Target, Lachesin from Entelegynae (possibly a single domain of it): MPYLGGKWRRAKNYAAINTRTTNEADPEFSEAIPNITIPVGRDIQLPCIVDNLGSYRAAWIKVETKAILTIHHHIITRNYRISLSHSDNRNFVLHIRNVQKSDRGGYMCQINTAPMKSQIGYVDVLGESSLPLDLFIASKWLWAISNVGFIVKKVNYLRLYQGNFSMGFRKE

Starting antibody Fv, heavy chain (HC) and light chain (LC): VH: QVQLQESGPGLVKPSQTLSLTCTVSAYSITSGSSWNWIRQHPGKGLEWIGYISYSGRTNYNPSLKSRVTISRDTSKNQFSLKLSSVTAADTAVYYCARYDEWSTESSWGQGTTLTVSS VL: DIQMTQSPSSLSASVGDRVTITCRASQNIIFFLAWYQQKPGKVPKPLIYSADKLQSGVPSRFSGSGSGTDFTLTISSLQPEDVATYFCHQIYSLPYTFGAGTKLELK

Here is the predicted structure of the unmutated complex.
Amino acid sequence: MPYLGGKWRRAKNYAAINTRTTNEADPEFSEAIPNITIPVGRDIQLPCIVDNLGSYRAAWIKVETKAILTIHHHIITRNYRISLSHSDNRNFVLHIRNVQKSDRGGYMCQINTAPMKSQIGYVDVLGESSLPLDLFIASKWLWAISNVGFIVKKVNYLRLYQGNFSMGFRKE
Amino acid sequence: QVQLQESGPGLVKPSQTLSLTCTVSAYSITSGSSWNWIRQHPGKGLEWIGYISYSGRTNYNPSLKSRVTISRDTSKNQFSLKLSSVTAADTAVYYCARYDEWSTESSWGQGTTLTVSS
Amino acid sequence: DIQMTQSPSSLSASVGDRVTITCRASQNIIFFLAWYQQKPGKVPKPLIYSADKLQSGVPSRFSGSGSGTDFTLTISSLQPEDVATYFCHQIYSLPYTFGAGTKLELK
């Protein structure tokens, strides 16, 4: 009975074999894009993680405008606050520097399969008056805990913080 | 500008296989997009038949899946529709179309009328 | 299957009128909707893609709006050459589907 052993192996592998009849495994999203709420002026990252991308490409699109922000490794948008990092033909991370209220809304990661596959992460942006840091940076508080030297160091810290923000700008 | 042109017989007898070809110019069918067939019955709306993608993957309308084959000849930059066991219900205008890979933008051929008659 | 329901099925309007045609998808299709114009004996002509993007060569009196499930085609000032049947089409989920059409007549 040489064929009976193949029967259970065939049954066990039947769904896997029948679902993998193409040259490439189908791409799929590994995890959802997070929804982010963040104060104006901060930086955000939106990861799009794709399994089995193969020769397909991933794009970032602003949902409300339908503007293409990036196609695969290339930045398409002229918005200088937008950048992309990517690795392993799997990770596509959209960076939005110095977030503005105009950045509110949906960011779609789209794969050029047919039909196209997509997922959306939403960004909400808070006004300055709702920032915890406004209370932290309040001039009276800084003035009260510092005579001369500490106020100077706080100004240098804010200037260095602005410099560190620039370090987040990275070319792929 | 991408241009698409359907070609094939105007008349097919019942039970035969319909064979249509779409010739694509100014865009390689392997560079991107999906390559679609759509039909329109007399006095009725539009029905999507299926596509072959730039990667060679096919998908068919379930209503036609058992009778439809879409294939391509990349050396001629053509893709083709075969519809087997045709009946009078298959009489329609047949269109080929390019669907963009990132949006719902499309480009259509002129259409070719197919009549199924004894 | 995603059903595309167009409303109205037909309408009459006068030159200069603002015309609105609606399309409802039975499921969320985000913005993956297109509008087509078809005159008798002619191929469907693309008008609007991605819900609100005007196809090249289409007059600016045509516009699209909506997202999710509810979409609208608007003609801001009807012209005689706009007499046609209008179809919506979803390109989001297989099988791709069309609306039944809206026949627009001049009167």

Residues are numbered sequentially along each chain. All structures and binding effects described here are predicted by a model, and none is an experimental finding.

The site spans several target strands and their adjoining loops. In CDR-H3, HC W102 rests on a strand surface around target A59, while HC E101 forms a salt bridge with target R57 and a hydrogen bond with N112. CDR-H2 reaches target D26, N112 and A114. LC I30, F31 and F32 of CDR-L1 gather around target M108, CDR-L2 engages target T65 and K66, and LC L94 meets target P115. Each round applies one or more swaps to the incumbent, the best design so far, which is initially the starting Fv.

## Round 1: LC F31M

In the LC F31M variant, the predicted interaction with the target is greatly weakened. LC F31 lies against target V63, K66 and M108, whereas the methionine variant cannot be placed reliably. Methionine is also hydrophobic, so the loss may reflect the absence of a flat, rigid ring.

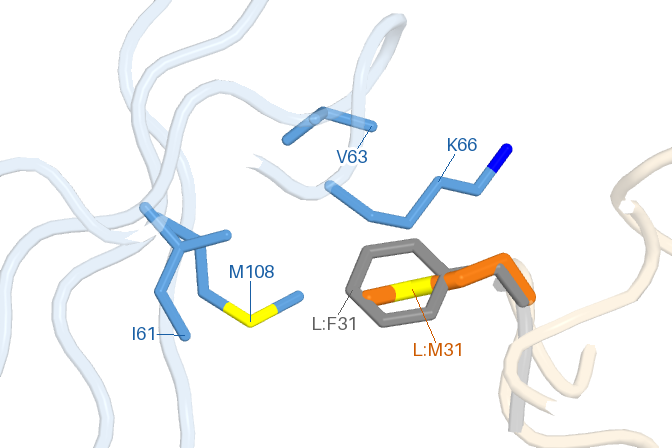
LC F31M laid onto the incumbent's pose near target V63, K66 and M108, with the old side chain gray, the new one orange and target residues blue. In every panel, a dashed line is a polar contact in that particular model; only those that persist from model to model count as bonds in the text.

## Round 2: HC W102H

Carrying HC W102H, the binder is predicted to be severely impaired in binding relative to the incumbent. The tryptophan covers target R57, A58, A59, I71, Q110 and N112; with histidine, no dependable complex emerges. A small, polar ring is probably a poor match for the alanine and isoleucine surface.

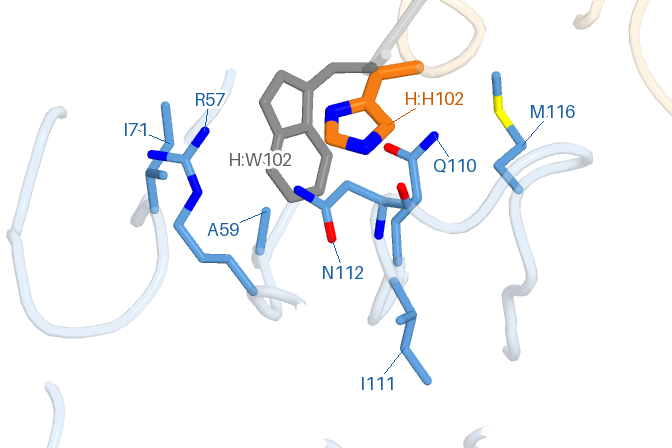
HC W102H overlaid on the incumbent's pose, with target R57, A59, I71, Q110 and N112.

## Round 3: LC F31K

LC F31K is expected to impair binding sharply. The ring's contacts with target V63, K66 and M108 give way to an uncertain binding mode. Lysine would bring a flexible, positively charged chain close to target K66, which plausibly adds repulsion to the loss of packing.

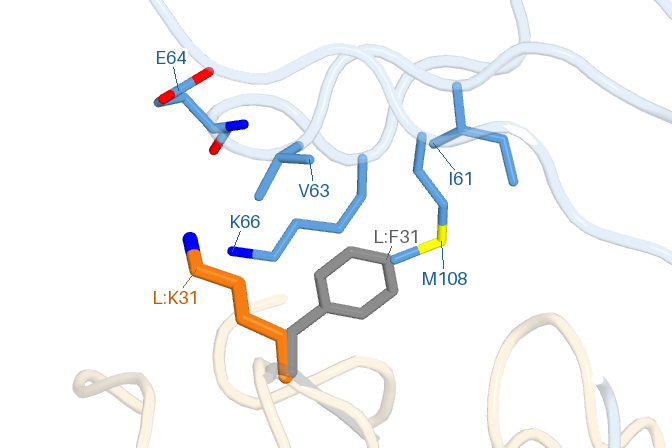
LC F31K on the incumbent's pose, beside target V63, E64, K66 and M108.

## Round 4: LC I30F and LC D52H

In the variant with LC I30F and LC D52H, the modelled interaction is much weaker. In the incumbent, LC I30 touches target M108 and LC D52 forms a salt bridge with target K66; the variant has no well-defined position. Either added bulk at 30 or lost negative charge at 52 could be responsible.

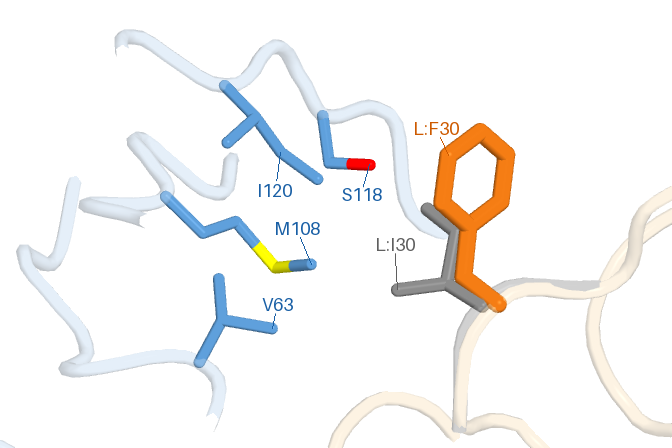
LC I30F set onto the incumbent's pose, near target V63, M108, S118 and I120.

## Round 5: HC W102G

With HC W102G, the binder falls far below the incumbent in predicted binding. Glycine leaves no side chain to cover target A58, A59, I71 and their neighbours, and the model cannot settle on a complex. The remaining contacts appear unable to compensate.

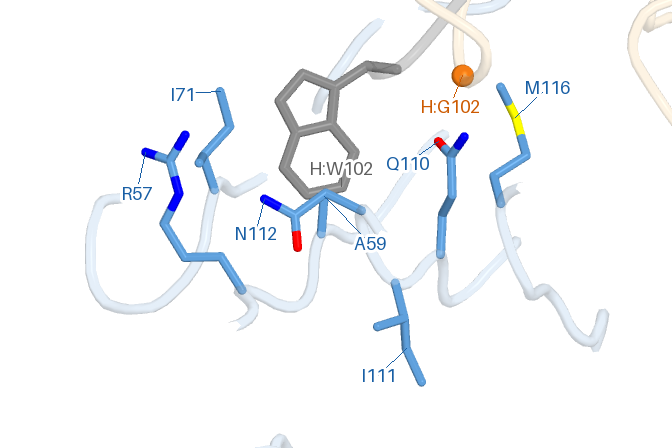
HC W102G superimposed on the incumbent's pose, with target R57, A59, I71 and Q110.

## Round 6: HC S103D and LC F31L

HC S103D with LC F31L is predicted to impair binding heavily. HC S103 has no persistent target contact, LC F31 meets target V63, K66 and M108, and the variant's placement is unresolved. Leucine may be an inadequate substitute for the ring, although the new charge in CDR-H3 could also contribute.

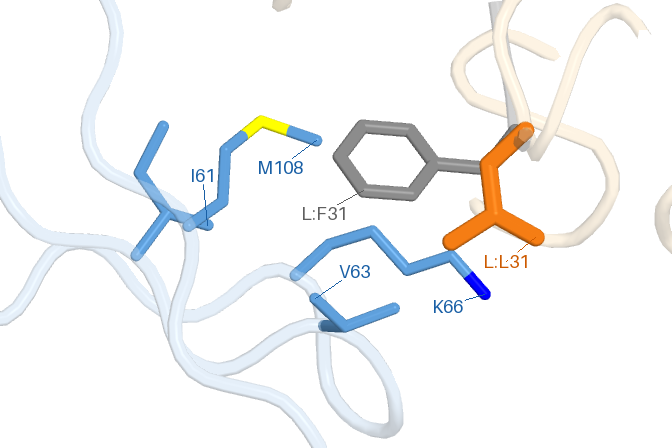
LC F31L laid onto the incumbent's pose among target I61, V63, K66 and M108.

## Round 7: HC R57K and LC F31Y

In the variant combining HC R57K and LC F31Y, the computed interaction is greatly weakened. HC R57 forms a salt bridge with target D26; lysine keeps the charge but has less reach and fewer hydrogen-bond donors. Tyrosine adds a hydroxyl to the ring next to target K66. No reliable structure results, and the two effects cannot be separated.

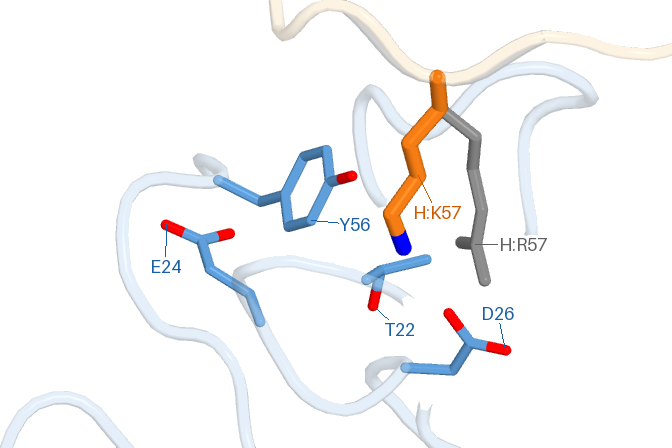
HC R57K on the incumbent's pose, with target T22, E24, D26 and Y56.

## Round 8: HC W102F

Carrying HC W102F, the binder is improved in predicted binding and becomes the new incumbent. Phenylalanine covers the same target residues as tryptophan: R57, A58, A59, I71, Q110 and N112. The pose shifts, and packing is lost between HC Y51 and target A114 and between LC F32 and target M108. These contacts do not explain the gain, though a more compact, wholly nonpolar ring may sit more comfortably on the strands.

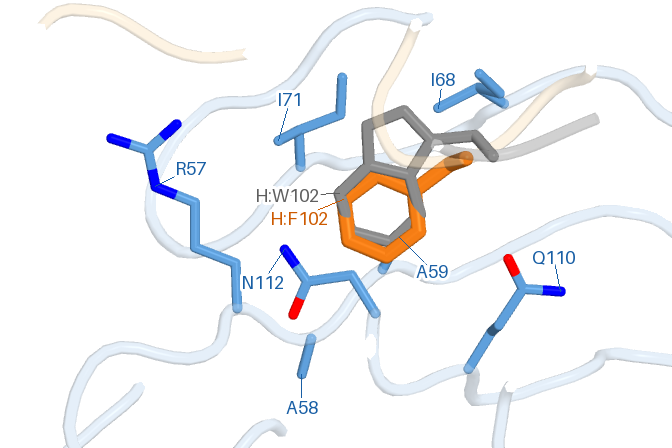
HC W102F with target R57, A58, A59, I71, Q110 and N112.

## Round 9: LC F32T and LC Y92D

LC F32T with LC Y92D is expected to reduce binding drastically. LC F32 rests on target Q110 and M116, and LC Y92 grazes target P115 and M116; the variant finds no convincing arrangement. Replacing both rings with small polar groups probably strips cover from M116, but neither swap is assessed alone.

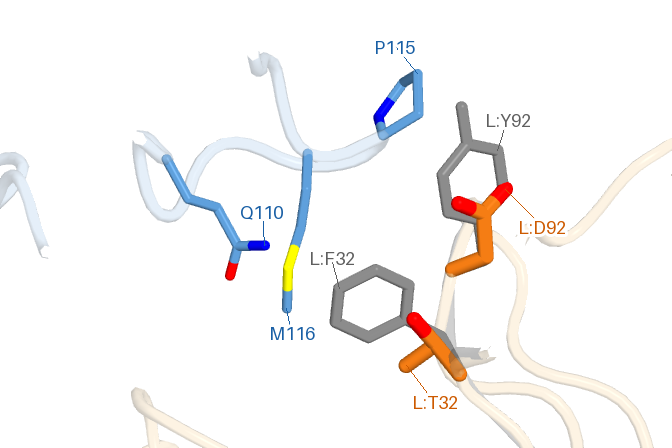
LC F32T and LC Y92D overlaid on the incumbent's pose, near target Q110, P115 and M116.

## Round 10: LC F31Y

In the LC F31Y variant, the predicted interaction is much weaker. In the current incumbent, LC F31 packs only against target K66, and adding a hydroxyl leaves the complex poorly defined. That contact offers no clear reason for so large an effect in this background.

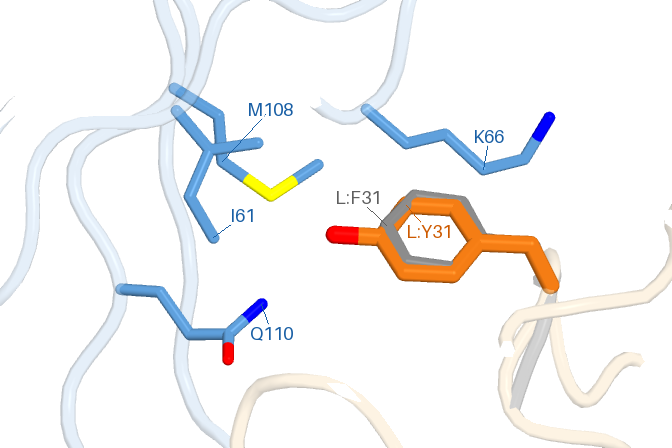
LC F31Y set onto the incumbent's pose, with target I61, K66, M108 and Q110.

## Round 11: HC Y54R and LC F31E

Carrying HC Y54R and LC F31E, the binder is severely impaired in modelled binding. HC Y54 lies against target R57 and hydrogen-bonds to target N112 and the S55 backbone, while LC F31 leans on target K66. The variant cannot be positioned with confidence. Arginine might be repelled by target R57, and any attraction between glutamate and K66 does not rescue the pair.

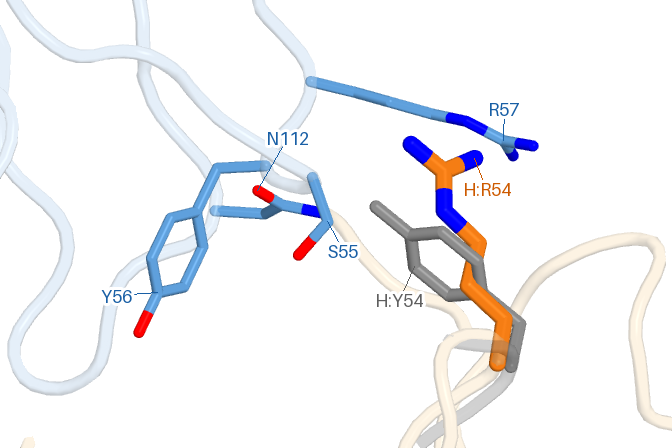
HC Y54R on the incumbent's pose, beside target S55, Y56, R57 and N112.

## Round 12: HC F102M

HC F102M is predicted to impair binding greatly. The phenyl ring's contacts around target A59, I71 and Q110 are replaced by no dependable binding mode. Hydrophobicity alone seems insufficient here, perhaps because a flexible chain cannot offer the broad face of a ring.

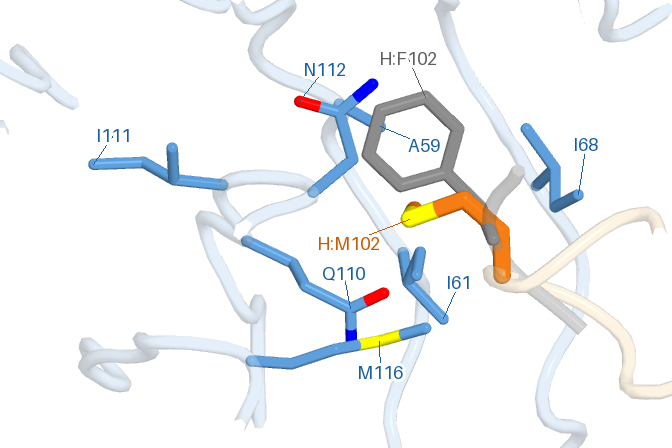
HC F102M laid onto the incumbent's pose, with target A59, I68, Q110 and N112.

## Round 13: HC F102S

In the HC F102S variant, the computed interaction is greatly weakened. The binder adopts a different pose, in which the serine merely brushes target T37 and I38, and the packing around A59 and I71 is gone. This suggests that the ring at HC 102 helps hold the antibody at its site.

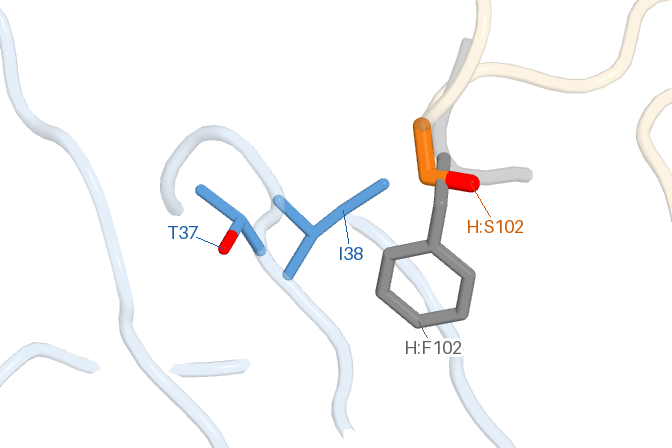
HC F102S near target T37 and I38, with the incumbent laid onto the variant's pose.

## Round 14: HC D100G and LC F31Y

Carrying HC D100G and LC F31Y, the binder is improved in predicted binding, and both swaps pass into the new incumbent. Neither aspartate nor glycine at HC 100 holds a lasting target contact, and LC Y31 packs against target K66 as phenylalanine does. Elsewhere, HC F102 gains target I111, while HC E101 loses its hydrogen bond to target N112.

LC F31Y alone fares much worse on the same background in round 10, so the reversal depends on HC D100G. Removing a charge and freeing the backbone may let CDR-H3 settle differently. Because HC D100G is not tried alone, it is unknown whether the tyrosine helps or is merely tolerated.

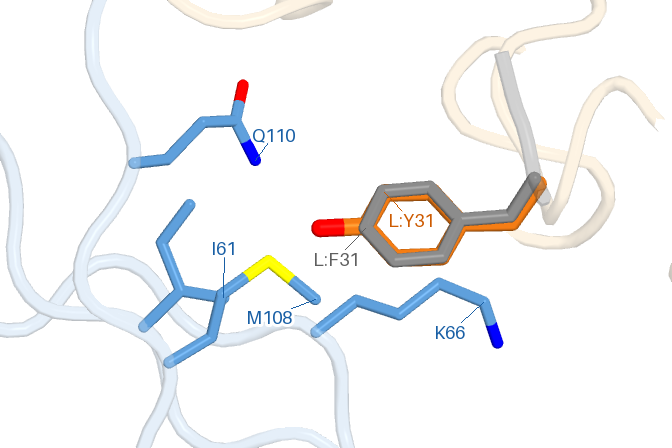
LC F31Y with target I61, K66, M108 and Q110.

## Round 15: HC F102Y and LC Y92E

HC F102Y with LC Y92E is expected to impair binding sharply. In the incumbent, HC F102 covers the patch including target A59, I71 and I111, and LC Y92 contacts target M116; the variant's placement is uncertain. A buried hydroxyl at 102, a charge beside M116, or both could account for the loss.

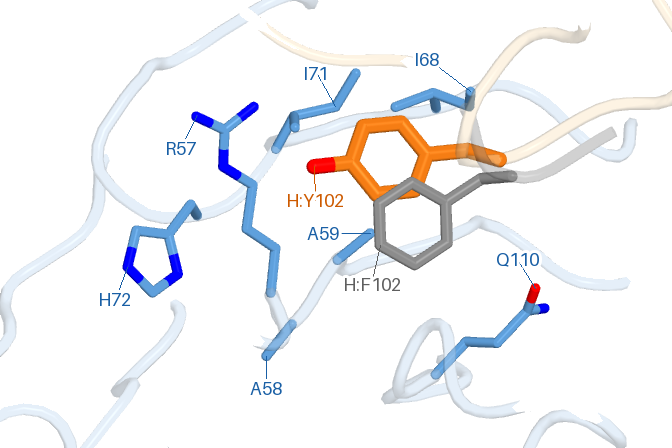
HC F102Y superimposed on the incumbent's pose, near target R57, A59, I68, I71 and H72.

## Round 16: HC S103N and LC Y92F

In the variant with HC S103N and LC Y92F, the predicted interaction is roughly preserved, and the incumbent stays. The asparagine just reaches target Q110, where serine has no regular contact. The ring at LC 92 goes from packing against target M116 to skimming P115 and M116, and LC F32 loses target Q110. These rearrangements appear to have little net effect.

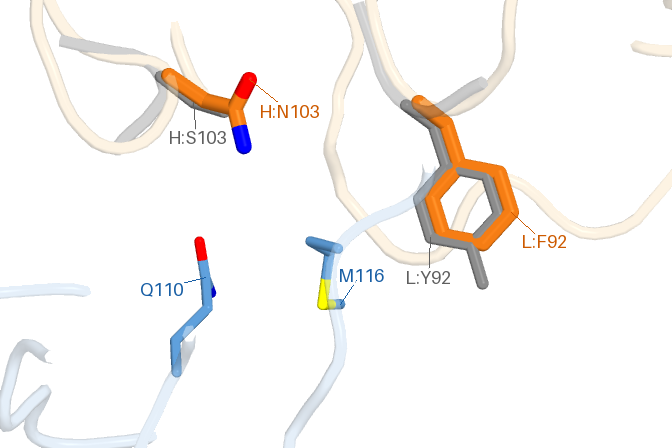
LC Y92F and HC S103N with target Q110 and M116.

## Round 17: LC Y92F

Carrying LC Y92F alone, the binder is essentially unchanged in predicted binding, so the swap is not kept. Phenylalanine lies against target M116 just as tyrosine does, suggesting that the hydroxyl contributes little.

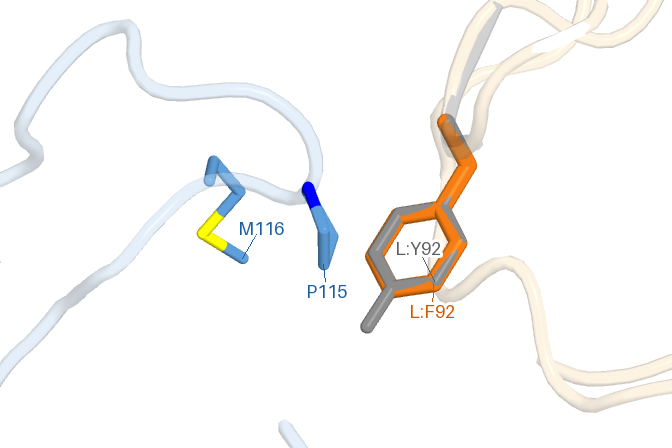
LC Y92F beside target P115 and M116, with the incumbent laid onto the variant's pose.

## Final design

The best design overall comes from round 14 and carries HC D100G, HC W102F and LC F31Y. Its predicted binding is far better than that of the starting Fv, and its interface is modelled with confidence.

Final sequences: VH: QVQLQESGPGLVKPSQTLSLTCTVSAYSITSGSSWNWIRQHPGKGLEWIGYISYSGRTNYNPSLKSRVTISRDTSKNQFSLKLSSVTAADTAVYYCARYGEFSTESSWGQGTTLTVSS VL: DIQMTQSPSSLSASVGDRVTITCRASQNIIYFLAWYQQKPGKVPKPLIYSADKLQSGVPSRFSGSGSGTDFTLTISSLQPEDVATYFCHQIYSLPYTFGAGTKLELK

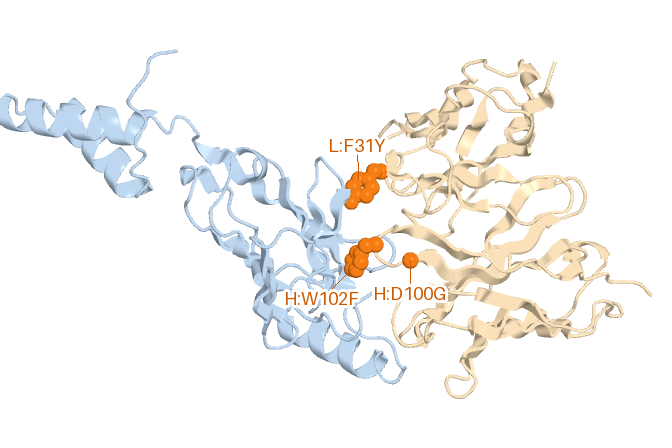
The final complex, with the target pale blue, the binder pale orange and side chains that differ from the start shown as orange spheres.

## What the target favors

The predictions favor a nonpolar aromatic ring at HC 102, over the target strand surface formed by R57, A58, A59, I71, Q110 and I111. Phenylalanine does best, followed by tryptophan. Histidine, methionine, serine and glycine are strongly disfavored, and tyrosine fares badly in its one paired test. Glycine at nearby HC 100 is favored, at least alongside LC Y31, despite having no steady target contact.

At LC 31, the predictions favor an aromatic ring against target K66: phenylalanine, or tyrosine when accompanied by HC G100. Methionine and lysine should be avoided, and leucine and glutamate appear only in poorly performing pairs. Near target M116, the favored designs keep LC F32 and either tyrosine or phenylalanine at LC 92; both variants with an acidic residue at 92 do badly, though each carries a second swap.

Polar contacts surround these rings. HC E101 pairs with target R57 and LC D52 with target K66. HC Y54 hydrogen-bonds to target N112 and the S55 backbone, HC R57 to target S55, and LC K53 to the target T65 backbone. None of these positions is tested alone, so retaining their charges and hydrogen-bonding groups is the cautious reading of the predictions.